Engineer: What surface does the binder cover on this target, an HD domain-containing protein from bacteria?

Analyst: A mostly helical face, with hydrophobic side chains flanked by acidic and polar ones. Every structure here is computed rather than measured, as is every verdict on whether an edit helps, hurts or preserves binding.

Engineer: Here is the target: MVATRQSHQHDKAGDFFSRVESLDLSQEKISLLNKAQQLCQTCNNSERQNTAIEMVEILVELNLDADSLATAYLTPYYLNDLVSIDAVEEHLGNHVAVLLTGVSQMA

And the starting minibinder: DENEEDEKIFQIYGKIAFIIKLLEGVIDFRRIRRKLKKKGEEKEEKKIKKIAIKFIAKMLDPFSSLFDPSFAEKLRKKLMKKLFQ

The two are predicted to dock like this:
Amino acid sequence: MVATRQSHQHDKAGDFFSRVESLDLSQEKISLLNKAQQLCQTCNNSERQNTAIEMVEILVELNLDADSLATAYLTPYYLNDLVSIDAVEEHLGNHVAVLLTGVSQMA
Amino acid sequence: DENEEDEKIFQIYGKIAFIIKLLEGVIDFRRIRRKLKKKGEEKEEKKIKKIAIKFIAKMLDPFSSLFDPSFAEKLRKKLMKKLFQ
Repeated sequence: MVATRQSHQHDKAGDFFSRVESLDLSQEKISLLNKAQQLCQTCNNSERQNTAIEMVEILVELNLDADSLATAYLTPYYLNDLVSIDAVEEHLGNHVAVLLTGVSQMA
Repeated sequence: DENEEDEKIFQIYGKIAFIIKLLEGVIDFRRIRRKLKKKGEEKEEKKIKKIAIKFIAKMLDPFSSLFDPSFAEKLRKKLMKKLFQ
């Protein structure tokens, strides 16, 4: 089994992967969510990542597409100025960037 | 013509961004509610609950009339559940 010492930092990344896998998602959705997670890896904390995953879990239950799921994951990071829209567009595509901008512009 | 596809995509994106923002707001209301409950500020916690419930109802009213009513009800139930977790 996994050693507890080695799981400190990687438990949070492992929690992401195990929670995403439990959602039984298409490879397109998994691929895009992995990219979103990687983009946020250096600025992560457990509370923010949990919020991001909670948002994704709800949107999965609503059958939203891959771009929507990735946008939801990025929202708590973007609204806290932890990821730039240029990085989002470069790594996740224009549709995610447009969606995320739209989310941020709402009152 | 060609702009009809762009307009359709634009409306879909507006709907999705709206859903995400609404969900973000509900999670934020839950955070505030939990903080007030932990402090024992029962009167203020009840005020935040009422405000959050009105927020959900007010934001979903145009959503329900413009979108699928079944989807709007499913979303409302999930938002209410999330608010009180």

How does it sit?

Analyst: The binder's first helix lies across target M55, L59, L99 and V103, while its third helix meets target I58, E61 and L62. Each variant edits the binder and is compared with the parent sequence, meaning the best design so far.

Engineer: What do Y13T, F18V and K21Y do?

Analyst: The variant scores level with the parent sequence, which stays. On the first helix, T13 keeps target L99 but gives up tyrosine's contact with V98 and hydrogen bond to H95. V18 still meets target M106, and Y21 trades V103 for A107. The losses may be minor or offset.

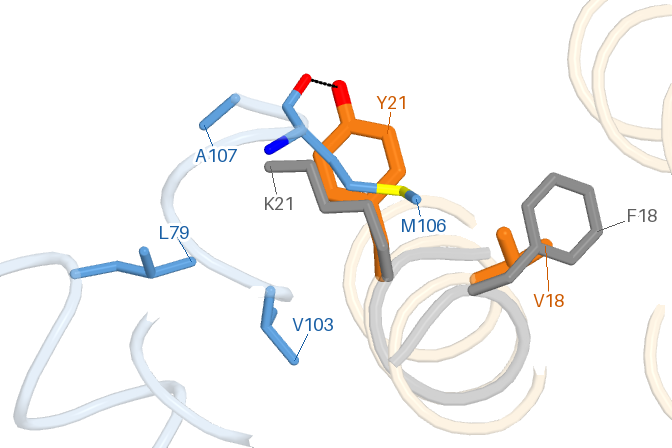
K21Y and F18V near target V103, M106 and A107, with old side chains gray, new ones orange and target residues blue. These views use one predicted model apiece and draw its polar contacts as dashes; only those that persist from model to model count as bonds in the text.

Engineer: And I16L, I20F and F71M?

Analyst: This is a far poorer predicted binder, with no reliable placement on the target. In the parent sequence, I16 meets target S68 and L99, F71 meets L62, and I20 nestles among L59, T71, A72, T75 and V103. Phenylalanine may overfill that pocket, though the other edits could share the blame.

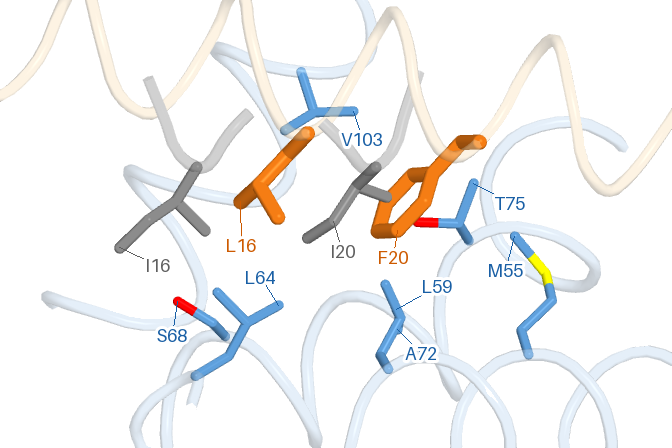
I20F and I16L beside target L59, S68, A72, T75 and V103.

Engineer: What about A17L, K21L and F71L?

Analyst: A much weaker binder is expected, and its position is uncertain. Binder A17 originally lies against target G102 and V103, where leucine might not fit. K21's contacts with target V103 and M106, and F71's with L62, are also at stake, so the cause is unresolved.

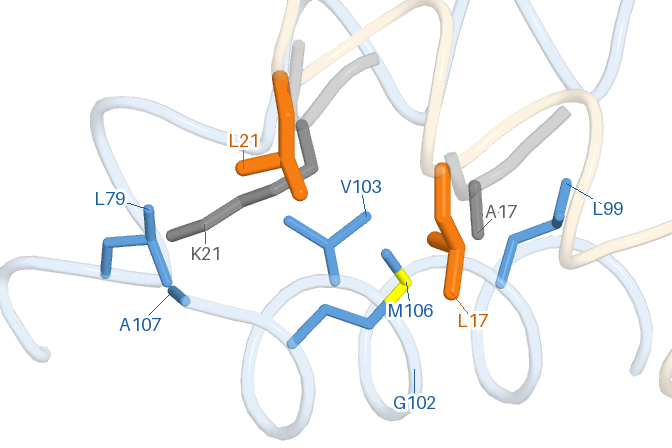
A17L and K21L near target G102, V103 and M106.

Engineer: How do K39A, K78V and K82R fare?

Analyst: They score above the parent sequence, and all are carried forward. On the third helix, V78 gives up lysine's salt bridge to target E61, but R82 bridges to both E54 and E61 while still touching I58. Arginine's broad charged group plausibly suits this acidic edge. Position 39 has no lasting contact either way, and no edit can be credited separately.

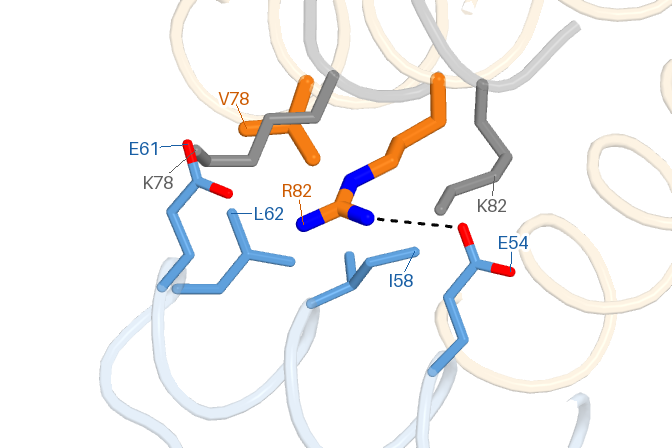
K82R and K78V with target E54, I58, E61 and L62.

Engineer: What happens with Y13S, E24W and L75W?

Analyst: The variant is a poorer predicted binder. W24 spreads from target L79 onto T51, M55, T75 and P76, and W75 reaches I58 and L62. However, S13 loses the hydrogen bond to target H95, binder I20 leaves L59, and binder K74 releases E61 and L62. The bulky rings may disturb the existing fit.

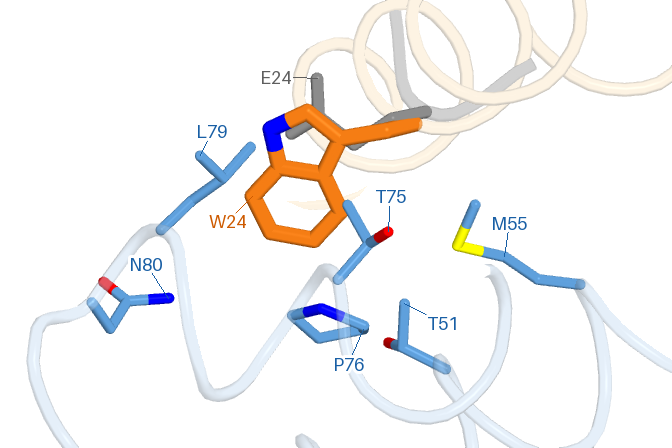
E24W among target T51, M55, T75, P76 and L79.

Engineer: And L23Q, I27F and K74E?

Analyst: That scores far below the parent sequence, and the binder shifts. L23 covers target M55, I58 and L59, whereas Q23 keeps only M55. F27 loses touch with target E54, and E74 drops lysine's hydrogen bond to the E61 backbone. A polar group on a hydrophobic patch and an acid near E61 are both plausible liabilities.

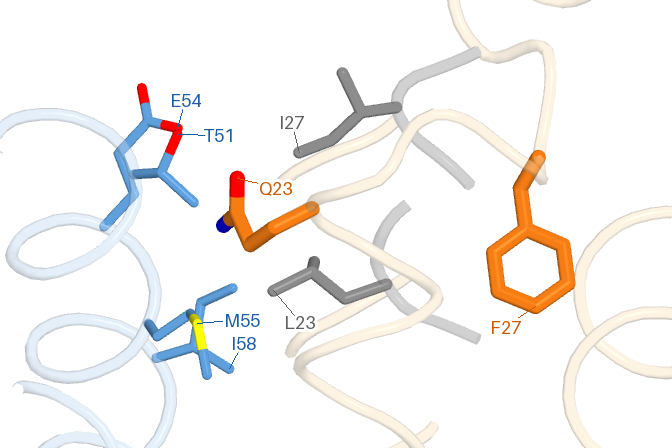
L23Q and I27F near target E54, M55 and I58, with the old binder overlaid on the new pose.

Engineer: What comes of I16M, F18L and I27R?

Analyst: A far poorer predicted binder, with no dependable binding arrangement. In the parent sequence, I16 touches target S68 and L99, F18 touches M106, and I27 touches E54. Without trustworthy new contacts, the drop goes unexplained.

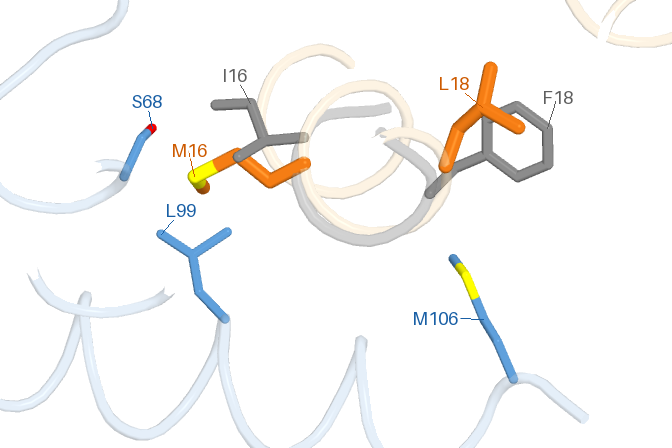
I16M and F18L near target S68, L99 and M106, with the variant overlaid on the earlier pose.

Engineer: What does L75F do alone?

Analyst: Predicted binding is essentially unchanged, so the parent sequence stands. Leucine only grazes target L62, while phenylalanine rests against it, and binder E24 picks up target T75. Extra coverage here apparently adds little.

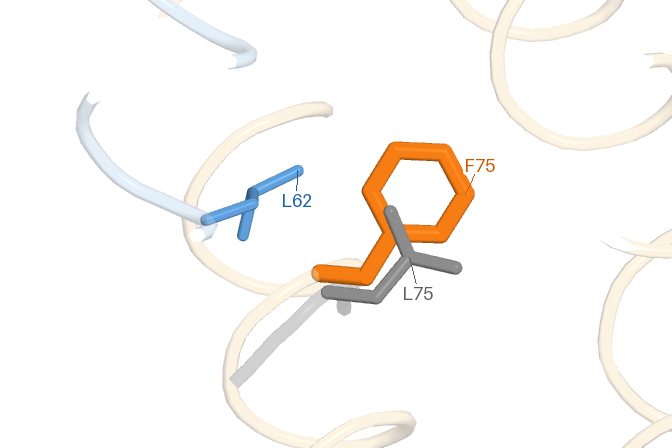
L75F beside target L62.

Engineer: How about F18L, E24I and R82G?

Analyst: They score on a par with the parent sequence and are not kept. L18 retains target M106, and I24 swaps L79 for M55 and T75. G82 forfeits arginine's salt bridges, but binder R34 now pairs with target E54 and binder R31 hydrogen-bonds to T51, which may compensate.

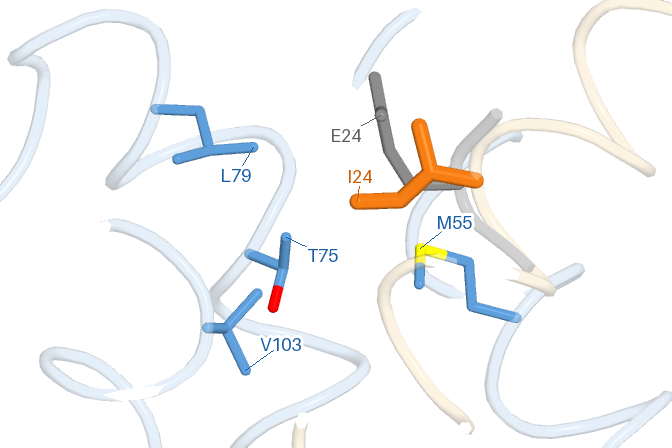
E24I near target M55, T75 and L79.

Engineer: And E24M, R31F and R82Y?

Analyst: This is an equally good predicted binder, leaving the parent sequence in place. M24 adds target M55 and T75 to L79, while F31 loses the salt bridge to E47. Y82 replaces its salt bridges with a hydrogen bond to target E54 and still meets I58. Hydrophobic gains may balance the lost charge pairs.

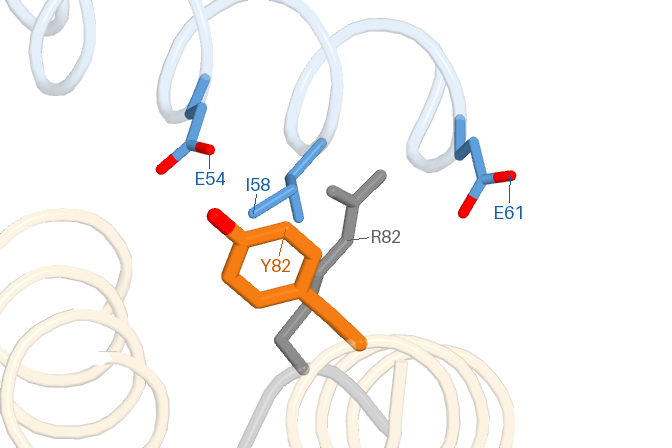
R82Y with target E54, I58 and E61.

Engineer: What follows from E24D, I27L and V78Y?

Analyst: The variant is expected to be a much weaker binder. D24 moves from target L79 to T75, and L27 from E54 to I58. Y78, unlike valine, presses against target I58 and hydrogen-bonds to E61, but binder K74 loses E61 and L62. Tyrosine may displace that lysine, though no edit is isolated.

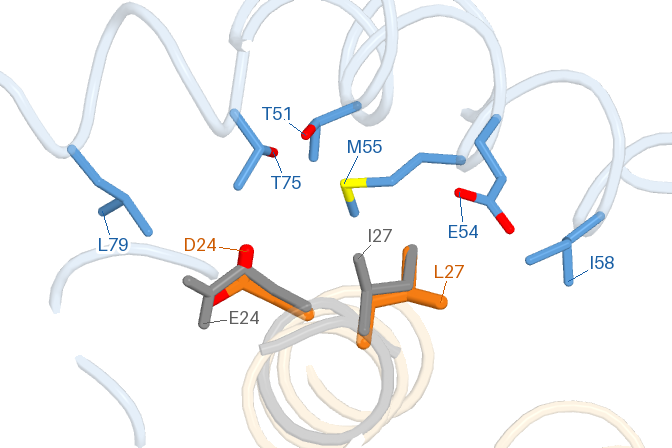
I27L and E24D near target E54, I58, T75 and L79.

Engineer: What about F18L by itself?

Analyst: It scores about the same and is not adopted. Leucine meets target M106 as phenylalanine does, so the ring seems dispensable. The earlier large drop with I16M and I27R therefore probably involves one or both of those edits.

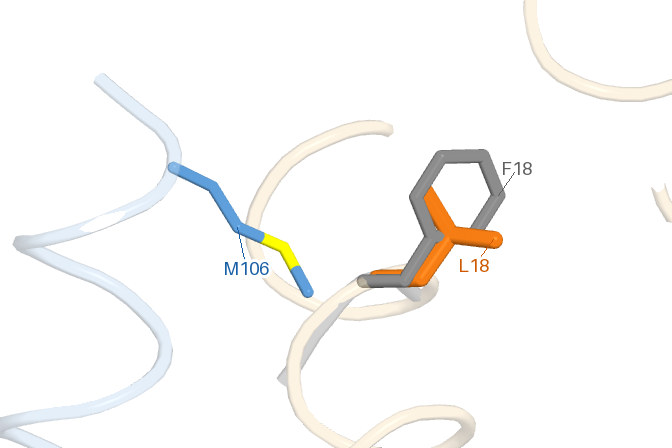
F18L beside target M106.

Engineer: And I16N?

Analyst: This is a better predicted binder and becomes the parent sequence. Isoleucine merely rests against target S68 and L99, whereas asparagine hydrogen-bonds to S68. Binder I20 also gains target S68 and loses T75. With only one edit, the credit is clear, and the likely reason is that an amide satisfies the serine's hydroxyl as a hydrocarbon cannot.

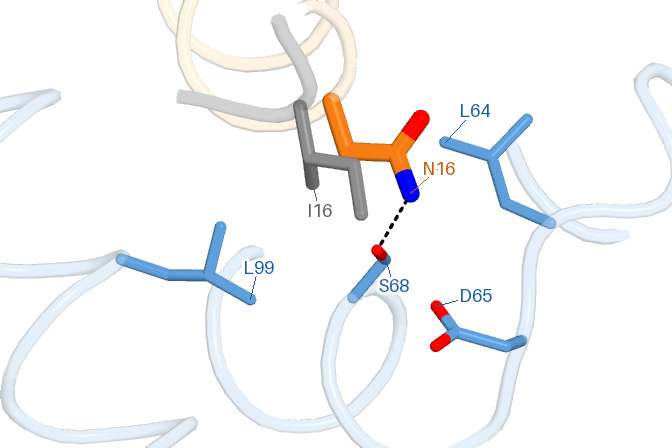
I16N among target L64, D65, S68 and L99.

Engineer: How do N16T, A17R and R31Q compare?

Analyst: They score below the parent sequence. T16 keeps the hydrogen bond to target S68 and adds L99, R17 extends beyond G102 and V103 to M106, and Q31 loses a faint contact with E47. Meanwhile binder I20 regains target T75 but leaves L59 and S68. The larger residue at 17 may unsettle the helix's seating.

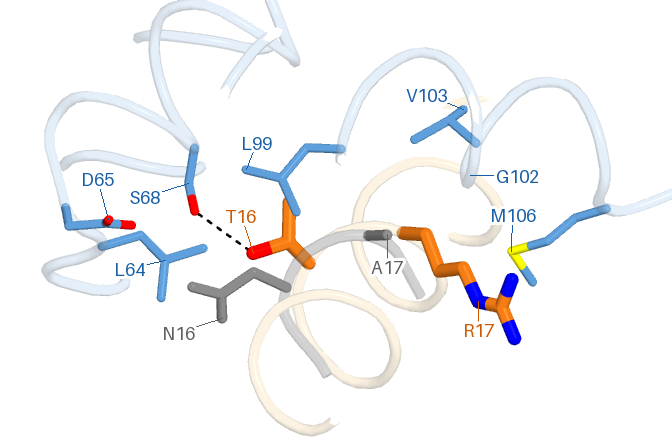
A17R and N16T near target S68, L99, G102, V103 and M106.

Engineer: What of G14R, K21Y and V26A?

Analyst: No real change in binding is expected, and the parent sequence stays. R14 brushes target M106, which glycine does not, and Y21 again exchanges V103 for A107. Position 26 stays clear of the target. This rim appears tolerant.

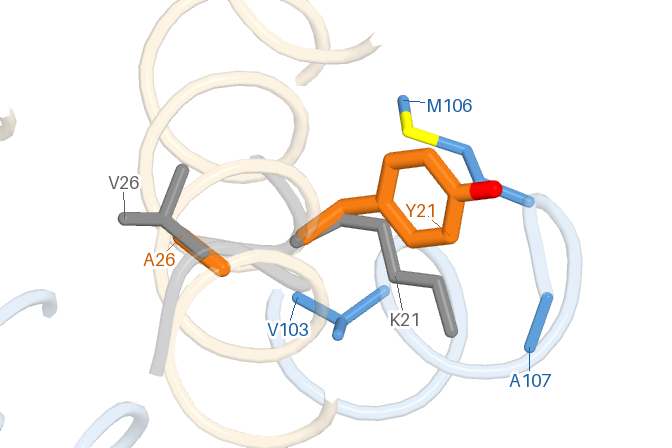
K21Y and V26A, with target V103, M106 and A107.

Engineer: And Y13T, G14A and G25L?

Analyst: The variant is expected to be a stronger binder, and all its edits join the parent sequence. Y13 by now touches only target V98, while T13 hydrogen-bonds to H95 and meets L99. A14 skims target M106, and position 25 remains out of contact. Replacing glycines may also steady the helix. Y13T earlier appeared in a neutral variant, so it cannot simply take the credit.

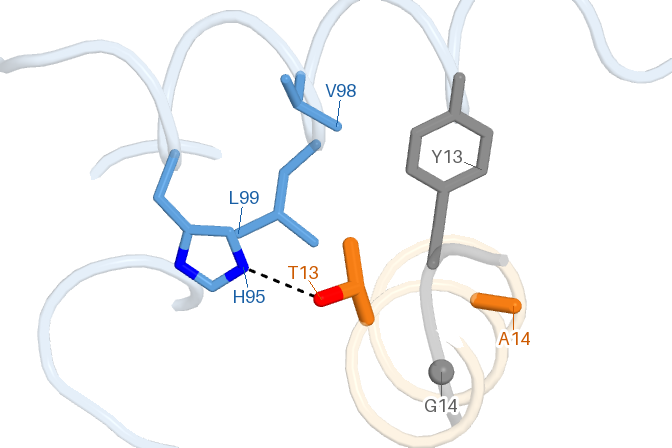
Y13T and G14A near target H95, V98 and L99, with the old binder overlaid on the new pose.

Engineer: What does I19T do?

Analyst: It scores much like the parent sequence and is not retained. Threonine meets target L64 as isoleucine does, so a smaller branched residue seems sufficient. Binder F71 also reaches target L64, and binder K21 hydrogen-bonds to the M106 backbone, without net predicted benefit.

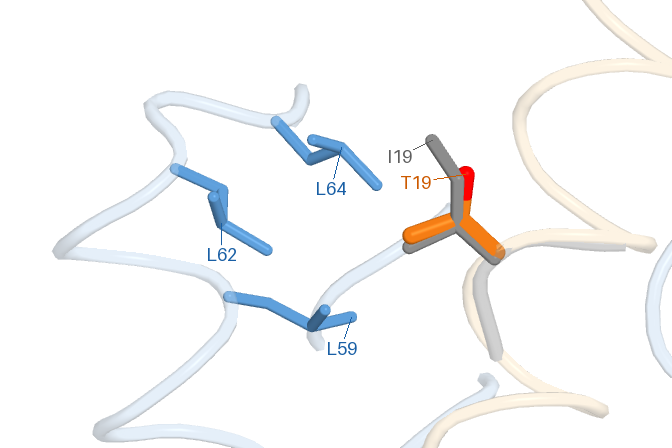
I19T near target L59, L62 and L64.

Engineer: And I27Q?

Analyst: That makes a poorer predicted binder. Both residues only skim target T51, E54, M55 and I58, so direct contacts explain little. Elsewhere, binder I20 loses target L59 and binder R30 loses its salt bridge to E54. Isoleucine may help position its neighbors.

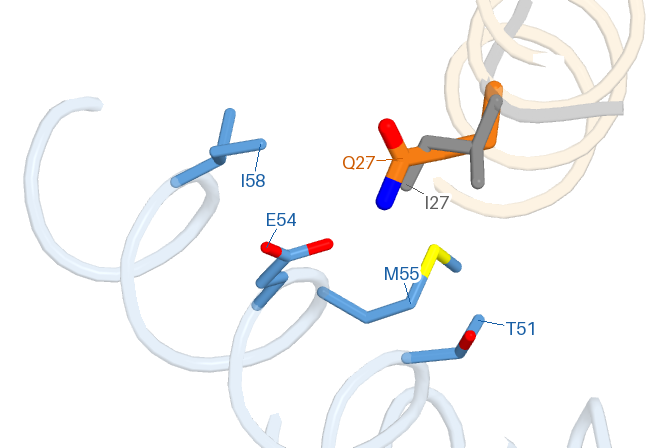
I27Q near target T51, E54, M55 and I58.

Engineer: Which design comes out best?

Analyst: The one carrying Y13T, G14A, I16N, G25L, K39A, K78V and K82R. It is a far better predicted binder than the start, with a confidently modelled interface: DENEEDEKIFQITAKNAFIIKLLELVIDFRRIRRKLKKAGEEKEEKKIKKIAIKFIAKMLDPFSSLFDPSFAEKLRKVLMKRLFQ

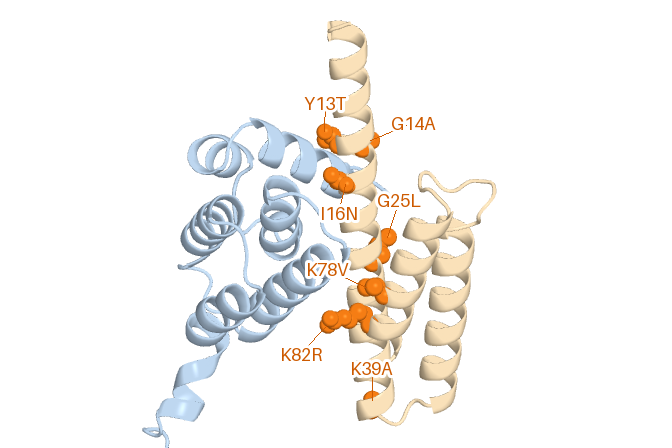
The final complex, with the target pale blue, the binder pale orange and side chains that differ from the start as orange spheres.

Engineer: So what does this target want from a binder?

Analyst: The predictions favor a hydrophobic center, with binder I20 against target L59, T71, A72 and V103, binder L23 over M55, I58 and L59, and binder F71 on L62. Around it they favor polar partners: binder N16 for target S68, T13 for H95, K74 for the E61 backbone, and R30 and R82 for E54. The evidence is cleanest for asparagine at 16 and for isoleucine over glutamine at 27. Binder positions 18, 19, 21 and 82 tolerate some variety.

The predictions count against enlarging binder positions 17 or 20, making 23 polar, putting an acid at 74, or adding bulk that costs K74 its contacts, although those warnings all come from combined edits. They favor a well-seated center and matched polar groups over simply covering more surface.